A nanobody on ribosome-binding factor A: predicting what each mutation does

The surface this binder covers belongs to ribosome-binding factor A from Leptospira, and it is largely apolar. Helices, a strand and nearby loops meet there, with exposed strand backbone offering hydrogen bonds. The structures and binding changes described here are a computational model's predictions, not laboratory observations.

Target sequence: MNPIRRRKIEAEAVRTVAMMILSGKVKDPRVHMVSVHRAEISEDGKNMKVFVTAICTDKKKIKVLSGLNSASGLFQATLSGKLGLRITPRMHFLWDEEYIQSLDESLRLTRKPTNTD
Starting nanobody sequence: QVQLVESGGGLVQAGDSLTLSCAASGRTSSILAFGWFRQHPGKEREFVASISRIGGNTYYADSVKGRFTISRDDVKNMVYLQMNSLKPEDTAVYYCAAGVLLRRGGYWSVLYYWGQGTQVTVSS

Backbone model:
Amino acid sequence: MNPIRRRKIEAEAVRTVAMMILSGKVKDPRVHMVSVHRAEISEDGKNMKVFVTAICTDKKKIKVLSGLNSASGLFQATLSGKLGLRITPRMHFLWDEEYIQSLDESLRLTRKPTNTD
Amino acid sequence: QVQLVESGGGLVQAGDSLTLSCAASGRTSSILAFGWFRQHPGKEREFVASISRIGGNTYYADSVKGRFTISRDDVKNMVYLQMNSLKPEDTAVYYCAAGVLLRRGGYWSVLYYWGQGTQVTVSS
């Protein structure tokens, strides 16, 4: 897949997933106000990783990912319809641990206390 | 890029109503949706309500359905949370949030920005 087409698909995937969540098209209550950081489509176009975060406990992190993965068919169909894809990539939702790590370091540098340990 | 400032919190009695406001400033055209979250003493933040900028679709946590209403004013870049039939269990710090579309490290991302919070205390 050429790099321009890859970037176009990945950008549209981020936008599509985020907008469907933010506009209430995903009815699962576990899937609310989720930040969508990036998408990575495979070279053959059959698979896509979608990296997300939300402010939640580690316990709720698992529930959020389960909700997103359960809704993956809805996201996939919408994306393929928008882009006219011949092969609909399967979406796999993953937590963006690098983003959370970076945010925690910024908060420590500002010396703000947190209510959770 | 986007700053959020909550107001309208305070001390009220059970059964009272209260309206929270959230003023958005900065690159507000990049906002896709607003939300309200709350944090009870000693607990994690929990979702309360959200509203999309385009379409005006709303969603509510089960614990507030029928009592709370989220709304927005696009001209003023304001988001409101109308809270009716308040209960002591609604006592929390309430946070405004916005989902913002931005370009980050060569990727398009949707990130949430948060206000500083406003205290709501409901006495019995």
């Amino acid at each position: 897949m050429n790099p321009i087409r890859r970037r176009k698909i990945e950008a549209e995937a981020v936008r599509t997933v985020a907008m469907m969540i933010l506009s209430g098209k995903v009815k699962d209550p576990r899937v609310h106000m989720v930040s969508v950081h990036r998408a990575e489509i495979s070279e053959d176009g059959k698979n896509m990783k979608v990296f997300v975060t939300a402010i939640c406990t580690d316990k709720k992190k698992i529930k959020v990912l389960s909700g997103l993965n359960s809704a993956s068919g809805l996201f996939q169909a919408t994306l393929s319809g928008k882009l006219g894809l011949r092969i609909t990539p399967r979406m796999h939702f993953l937590w963006d641990e690098e983003y959370i790590q970076s945010l925690d370091e910024s908060l420590r540098l500002t010396r703000k206390p947190t209510n959770t340990d | 890029q986007v700053q959020l400032v909550e107001s309208g919190g305070g001390l009220v009695q059970a059964g009272d109503s209260l309206t929270l406001s959230c003023a958005a400033s900065g690159r507000t055209s990049s906002i896709l949706a607003f939300g309200w979250f709350r944090q009870h003493p000693g607990k994690e933040r929990e979702f309360v309500a959200s509203i999309s900028r385009i379409g005006g679709n709303t969603y509510y946590a089960d614990s507030v359905k029928g009592r709370f209403t989220i709304s927005r004013d696009d001209v003023k870049n304001m988001v409101y949370l109308q809270m009716n039939s308040l209960k002591p269990e609604d006592t929390a710090v309430y946070y405004c949030a916005a989902g913002v579309l931005l370009r980050r490290g060569g990727y398009w991302s949707v990130l949430y920005y948060w206000g500083q919070g406003t205290q709501v205390t409901v006495s019995s």

Numbering simply counts along each chain, not by an antibody scheme. In the starting model, the binder's CDR3 does most of the work: W108 meets the target's A11, V110 meets A18 and pairs backbone to backbone with V36, and Y112 rests on L22 and M33. CDR1 adds L32 against M19 and L22. CDR2 adds N57 at S23 and Y59 at P29 and H32. For each design below, guess the outcome before reading on. The template is the best design so far.

1. What happens when three CDR3 residues change together, as R104G, W108Y and Y112R? Result: the design is expected to hurt binding, so the template stays. R104 lay against the target's Y99, W108 against A11, and Y112 against L22 and M33. The model finds no dependable placement for the new side chains. A likely problem is R112, which brings charge to an apolar patch.

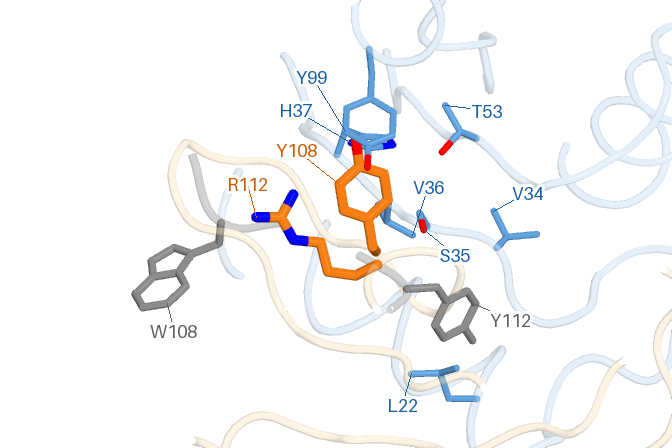
W108Y and Y112R laid onto the earlier design's pose, with old side chains gray, new ones orange and target residues including L22, H37 and Y99 blue. Dashes in these pictures mark polar contacts in a single prediction; the text follows the consensus of the predictions, so the two can differ.

2. Can the template take L32P in CDR1 with A97P and L111T in CDR3? Result: these mutations are expected to hurt, and none is kept. L32 packed on the target's M19 and L22, and L111 on H37, while A97 had no steady contact. The new contacts cannot be read with confidence. Proline and threonine are both less greasy than leucine in bulk, which may weaken the apolar packing.

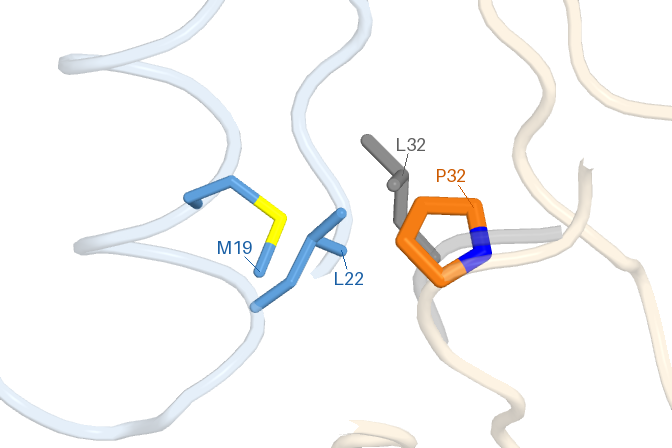
L32P laid onto the earlier design's pose, beside target residues M19 and L22.

3. How does CDR3 respond to R103E, S109V and V110I? Result: binding is expected to suffer, and the template is unchanged. S109 used its side chain to hydrogen-bond the backbone of the target's H37, which valine cannot do; that may be part of the cost. V110 sat on A18 and paired with V36. R103 lay near R7, a like charge, so an acid might have seemed welcome, but the modelled pose is too uncertain to show why it brings no rescue.

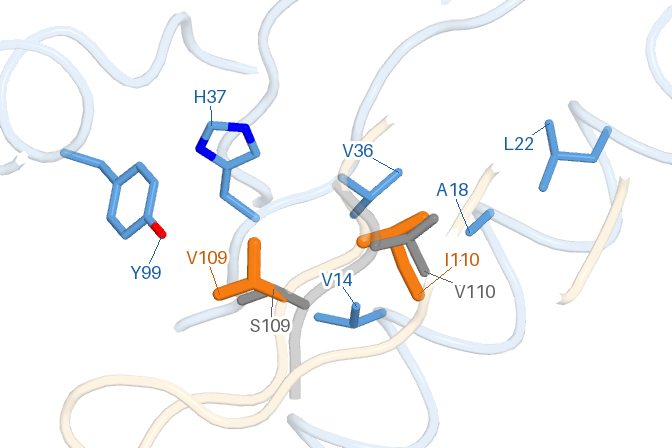
V110I and S109V near target residues A18, V36 and H37.

4. Now try one mutation per loop: L32V in CDR1, Y59S in CDR2 and Y107F in CDR3. Does the trio pay off? Result: no, it is expected to hurt, and the template carries on. L32 touched M19 and L22 of the target, Y59 covered P29 and H32, and Y107 lay on R38. No trustworthy new contacts emerge. Valine and serine are smaller than the residues they replace, so lost packing is a plausible cause.

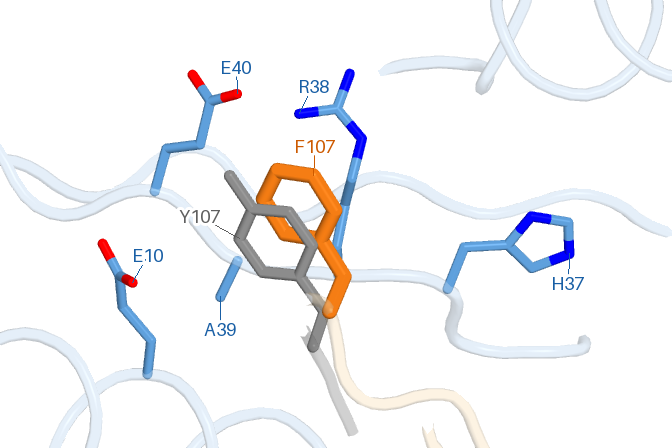
Y107F near target residues H37 and R38.

5. What if bulky aromatics enter at two places, G35F in CDR1 and V110Y in CDR3? Result: the pair is expected to hurt, so neither is retained. G35 only grazed the target's M33, whereas V110 packed on A18 and shared a backbone pairing with V36. The model cannot place the altered design reliably. Perhaps the larger side chains crowd a closely packed region.

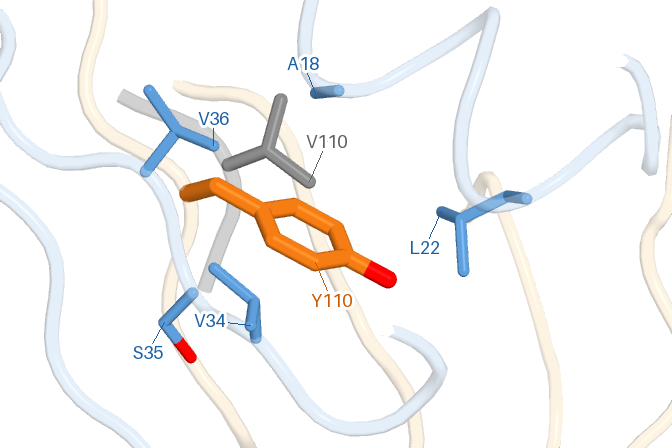
V110Y near target residues A18, L22 and V36.

6. Would A33V in CDR1, N57Y in CDR2 and R103D in CDR3 improve the template? Result: they are expected to hurt as a set, and all three are dropped. A33 packed on the target's L22, N57 hydrogen-bonded the backbone of S23 through its side chain, and R103 sat near R7. The replacement contacts are unresolved, and the old ones do not explain which mutation is to blame.

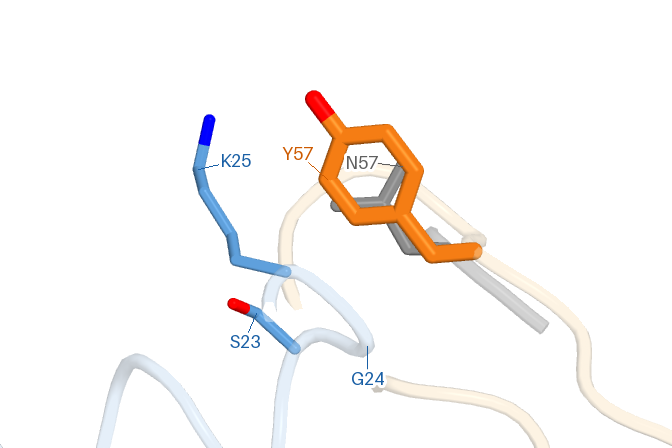
N57Y near target residues S23 and G24.

7. Are two CDR3 mutations, R104S and V110I, tolerated? Result: they are expected to hurt, leaving the template in place. R104 had lain along the target's Y99, and V110 on A18 with its backbone paired to V36. Without a firm pose, the new contacts stay unknown. Serine is much shorter than arginine, so it probably loses reach toward Y99.

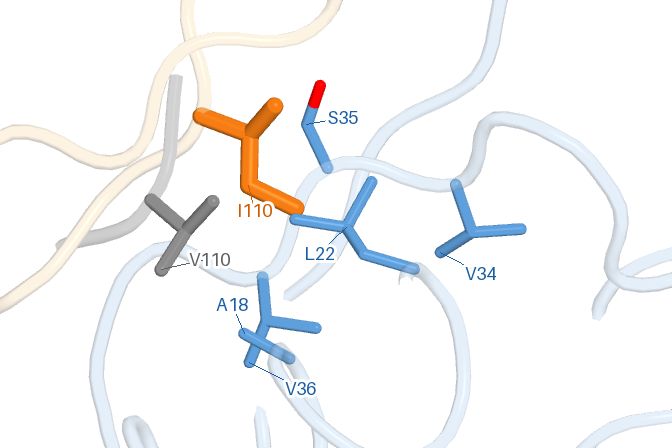
V110I near target residues A18, L22 and V36.

8. Does Y59R in CDR2 work alongside S109V in CDR3? Result: this design, too, is expected to hurt, and the template holds. Y59 covered the target's P29 and H32, and S109 made its side-chain hydrogen bond to the backbone of H37. What replaces those contacts is unclear. Valine's lack of a hydrogen-bonding group is one plausible cost.

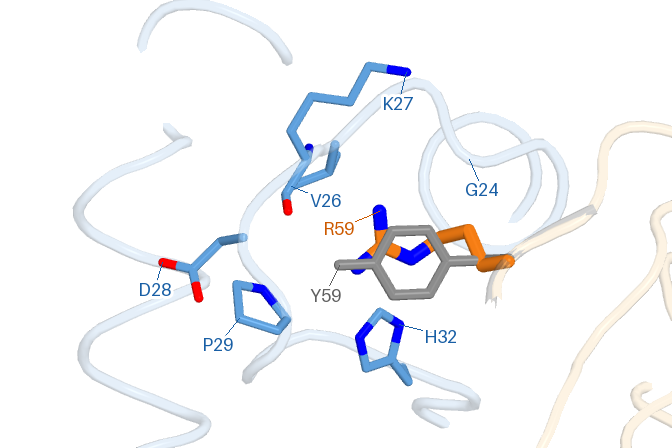
Y59R laid onto the earlier design's pose, near target residues P29 and H32.

9. Consider Y59M in CDR2 and G99L in CDR3. Do two flexible, apolar side chains suit the site? Result: they are expected to help greatly, and both join the template. The pose shifts. Y59 had packed on the target's P29 and H32; M59 instead lightly meets I21, L22 and G24. G99 had no steady contact, while L99 grazes A18 and V34. V110 gains V14, though L32 gives up L22. Added apolar contact probably contributes, but the two effects cannot be separated.

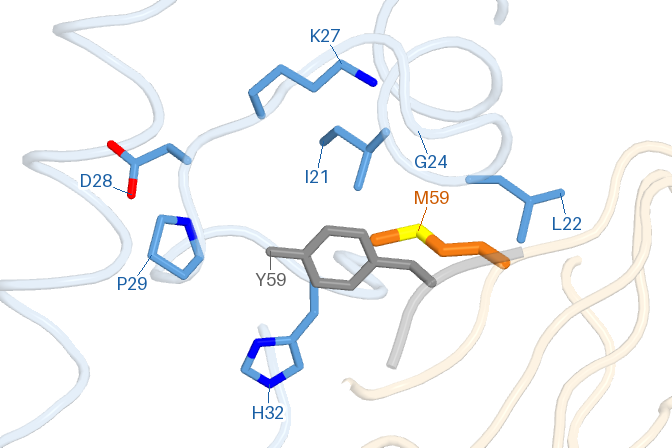
Y59M near target residues L22, P29 and H32.

10. With M59 and L99 in place, what do G35I in CDR1 and L111W in CDR3 do? Result: a large loss is expected, so both are rejected. I35 loses the faint touch on the target's M33 that G35 had. W111 packs on Y99, where L111 had packed on H37. Y112 gains a side-chain hydrogen bond to the backbone of H32, evidently not enough to compensate. The added bulk may fit poorly.

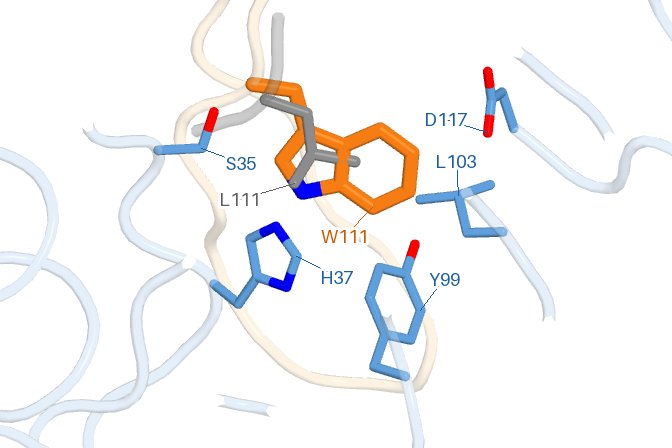
L111W near target residues H37 and Y99.

11. What follows from R53W in CDR2 and Y107I in CDR3? Result: the design is expected to help, and both mutations are carried forward. Position 53 has no steady contact before or after. Y107 packed on the target's R38; I107 lightly touches H37 and R38. As the pose shifts, S52 reaches L22, N57 hydrogen-bonds the backbone of L22, and L99 packs on M33. V110 loses V14, while Y112 loses V34 and its backbone hydrogen bond to S35. The gains around L22 and M33 may outweigh these losses.

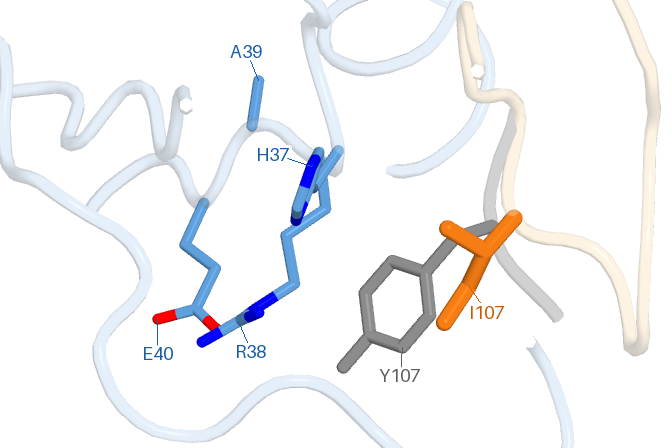
Y107I near target residues H37 and R38.

12. Can Y112 in CDR3 be trimmed by Y112V while CDR1 takes G35S? Result: the pair is expected to hurt badly, and the template is kept. Y112 hydrogen-bonded the backbone of the target's M33 through its side chain and packed on M33, S35, A54 and I55. V112 keeps only M33, plus a backbone hydrogen bond to S35. S35 of the binder now packs on L22, but the pose shifts, and F37 loses I55 while F47 and S50 lose M33. Valine's smaller, non-polar side chain likely explains part of the loss.

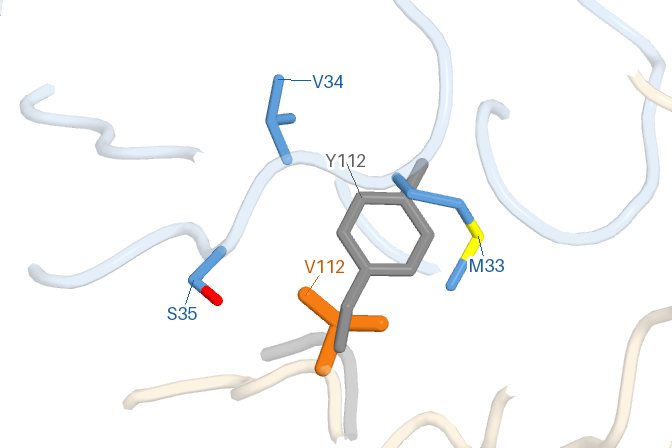
Y112V, with the old binder laid onto the new pose, near target residues M33, V34 and S35.

13. Suppose the apolar residues are reshuffled: S50I and M59L in CDR2, L99F in CDR3. Better or worse? Result: much worse is the expectation; the mutations hurt, and none survives. S50 packed on the target's M33, M59 on H32, and L99 on L22, M33, V34 and S35. The model gives no reliable new arrangement. All three newcomers are apolar, so greasiness alone does not seem to be enough; shape may matter.

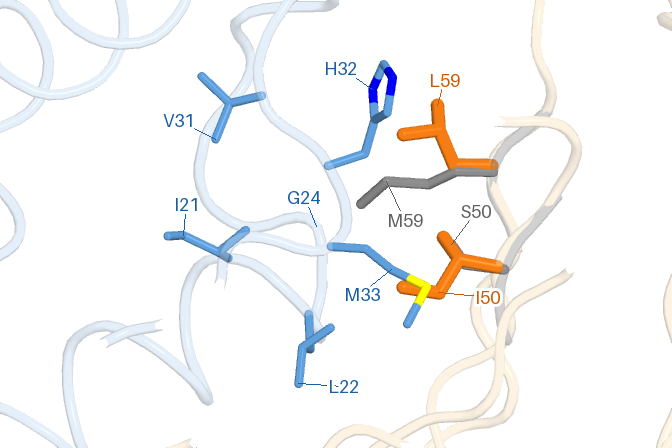
M59L and S50I laid onto the earlier design's pose, near target residues L22, H32 and M33.

14. What does reverting position 99 by L99G, together with W108Y, do to CDR3? Result: it is expected to hurt severely, and the template remains. L99 packed on the target's L22, M33, V34 and S35, and W108 on A11. New contacts are not resolved, but glycine has no side chain to replace leucine's packing, a probable part of the loss.

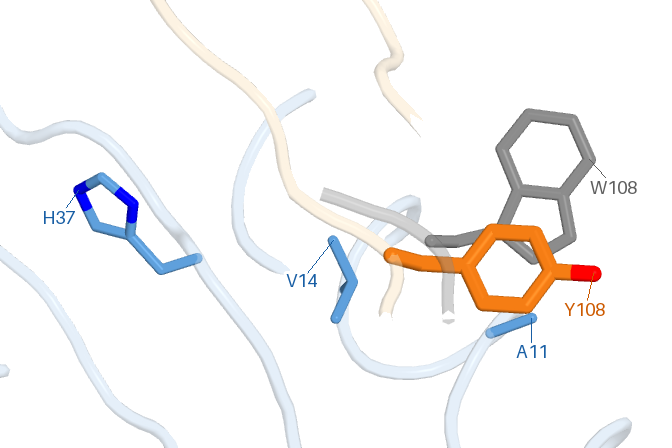
W108Y near target residues A11, V14 and H37.

15. How much hangs on two neighboring CDR3 tyrosines? Try Y112F with Y113M. Result: this change is expected to hurt by a wide margin, so both tyrosines stay. Y112 hydrogen-bonded the backbone of the target's M33 and packed on M33, S35, A54 and I55, while Y113 packed on L107. The new pose is unsettled. Phenylalanine lacks tyrosine's hydroxyl, so losing that hydrogen bond may be costly.

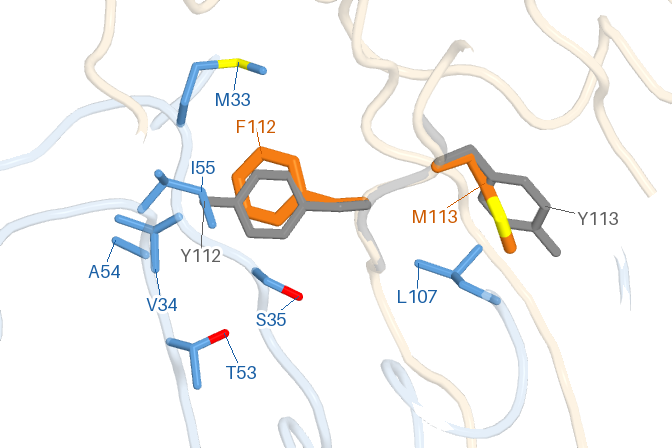
Y112F and Y113M near target residues M33, I55 and L107.

16. Finally, what do N57Y in CDR2 and W108V and Y113I in CDR3 do? Result: together they are expected to help, and all three enter the template. N57 gives up its hydrogen bond to the backbone of the target's L22, but Y57 packs on S23 and G24. V108 meets A11 and V14, where W108 met only A11. I113 loses L107, and Y112 gains a side-chain hydrogen bond to the backbone of I55. Valine's compact, apolar side chain may suit the A11 and V14 patch.

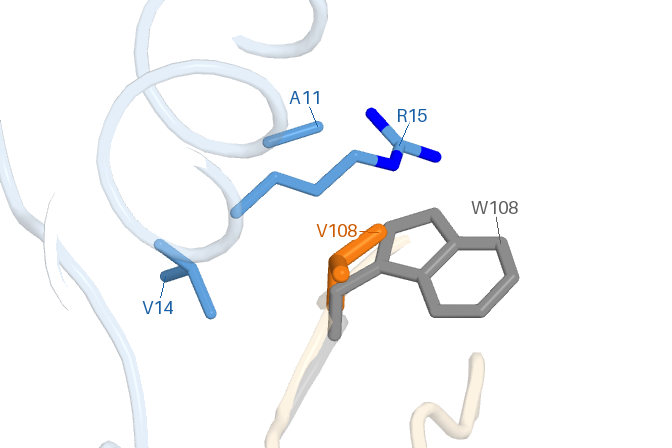
W108V near target residues A11, V14 and R15.

That last design is the overall best, predicted to bind far better than the start. It carries R53W, N57Y, Y59M, G99L, Y107I, W108V and Y113I.

Final nanobody sequence: QVQLVESGGGLVQAGDSLTLSCAASGRTSSILAFGWFRQHPGKEREFVASISWIGGYTMYADSVKGRFTISRDDVKNMVYLQMNSLKPEDTAVYYCAALVLLRRGGIVSVLYIWGQGTQVTVSS

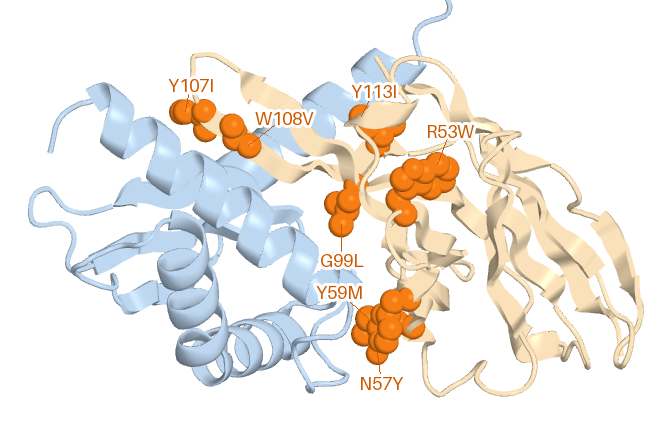
The whole final complex, with the target pale blue, the binder pale orange and the side chains that differ from the start shown as orange spheres.

What does this target want from a binder? Every design changed at least two residues, so these lessons are leanings, not proofs. The predictions favor apolar side chains of fitting size in CDR3: L99 against L22, M33 and S35, V108 against A11 and V14, V110 on A18, and L111 on H37 and Y99. At 99, both glycine and phenylalanine appear in losing sets; at 110, so do isoleucine and tyrosine.

They also favor hydrogen bonds to exposed backbone. S109 serves H37, and valine there loses in both sets. Y112 serves M33 and I55 while packing on S35 and I55; arginine, valine and phenylalanine all sit in losing sets, so a tyrosine seems the safest choice.

In CDR1, L32 on M19 is worth keeping, as is G35, where every larger residue tried comes with a loss. In CDR2, M59 on H32 looks suitable, while Y57 loses in one set and wins in another, so its value may depend on context. The designs to avoid, on these predictions, are those that trim Y112 or L99, put charge on the apolar patch, or add bulk at V110.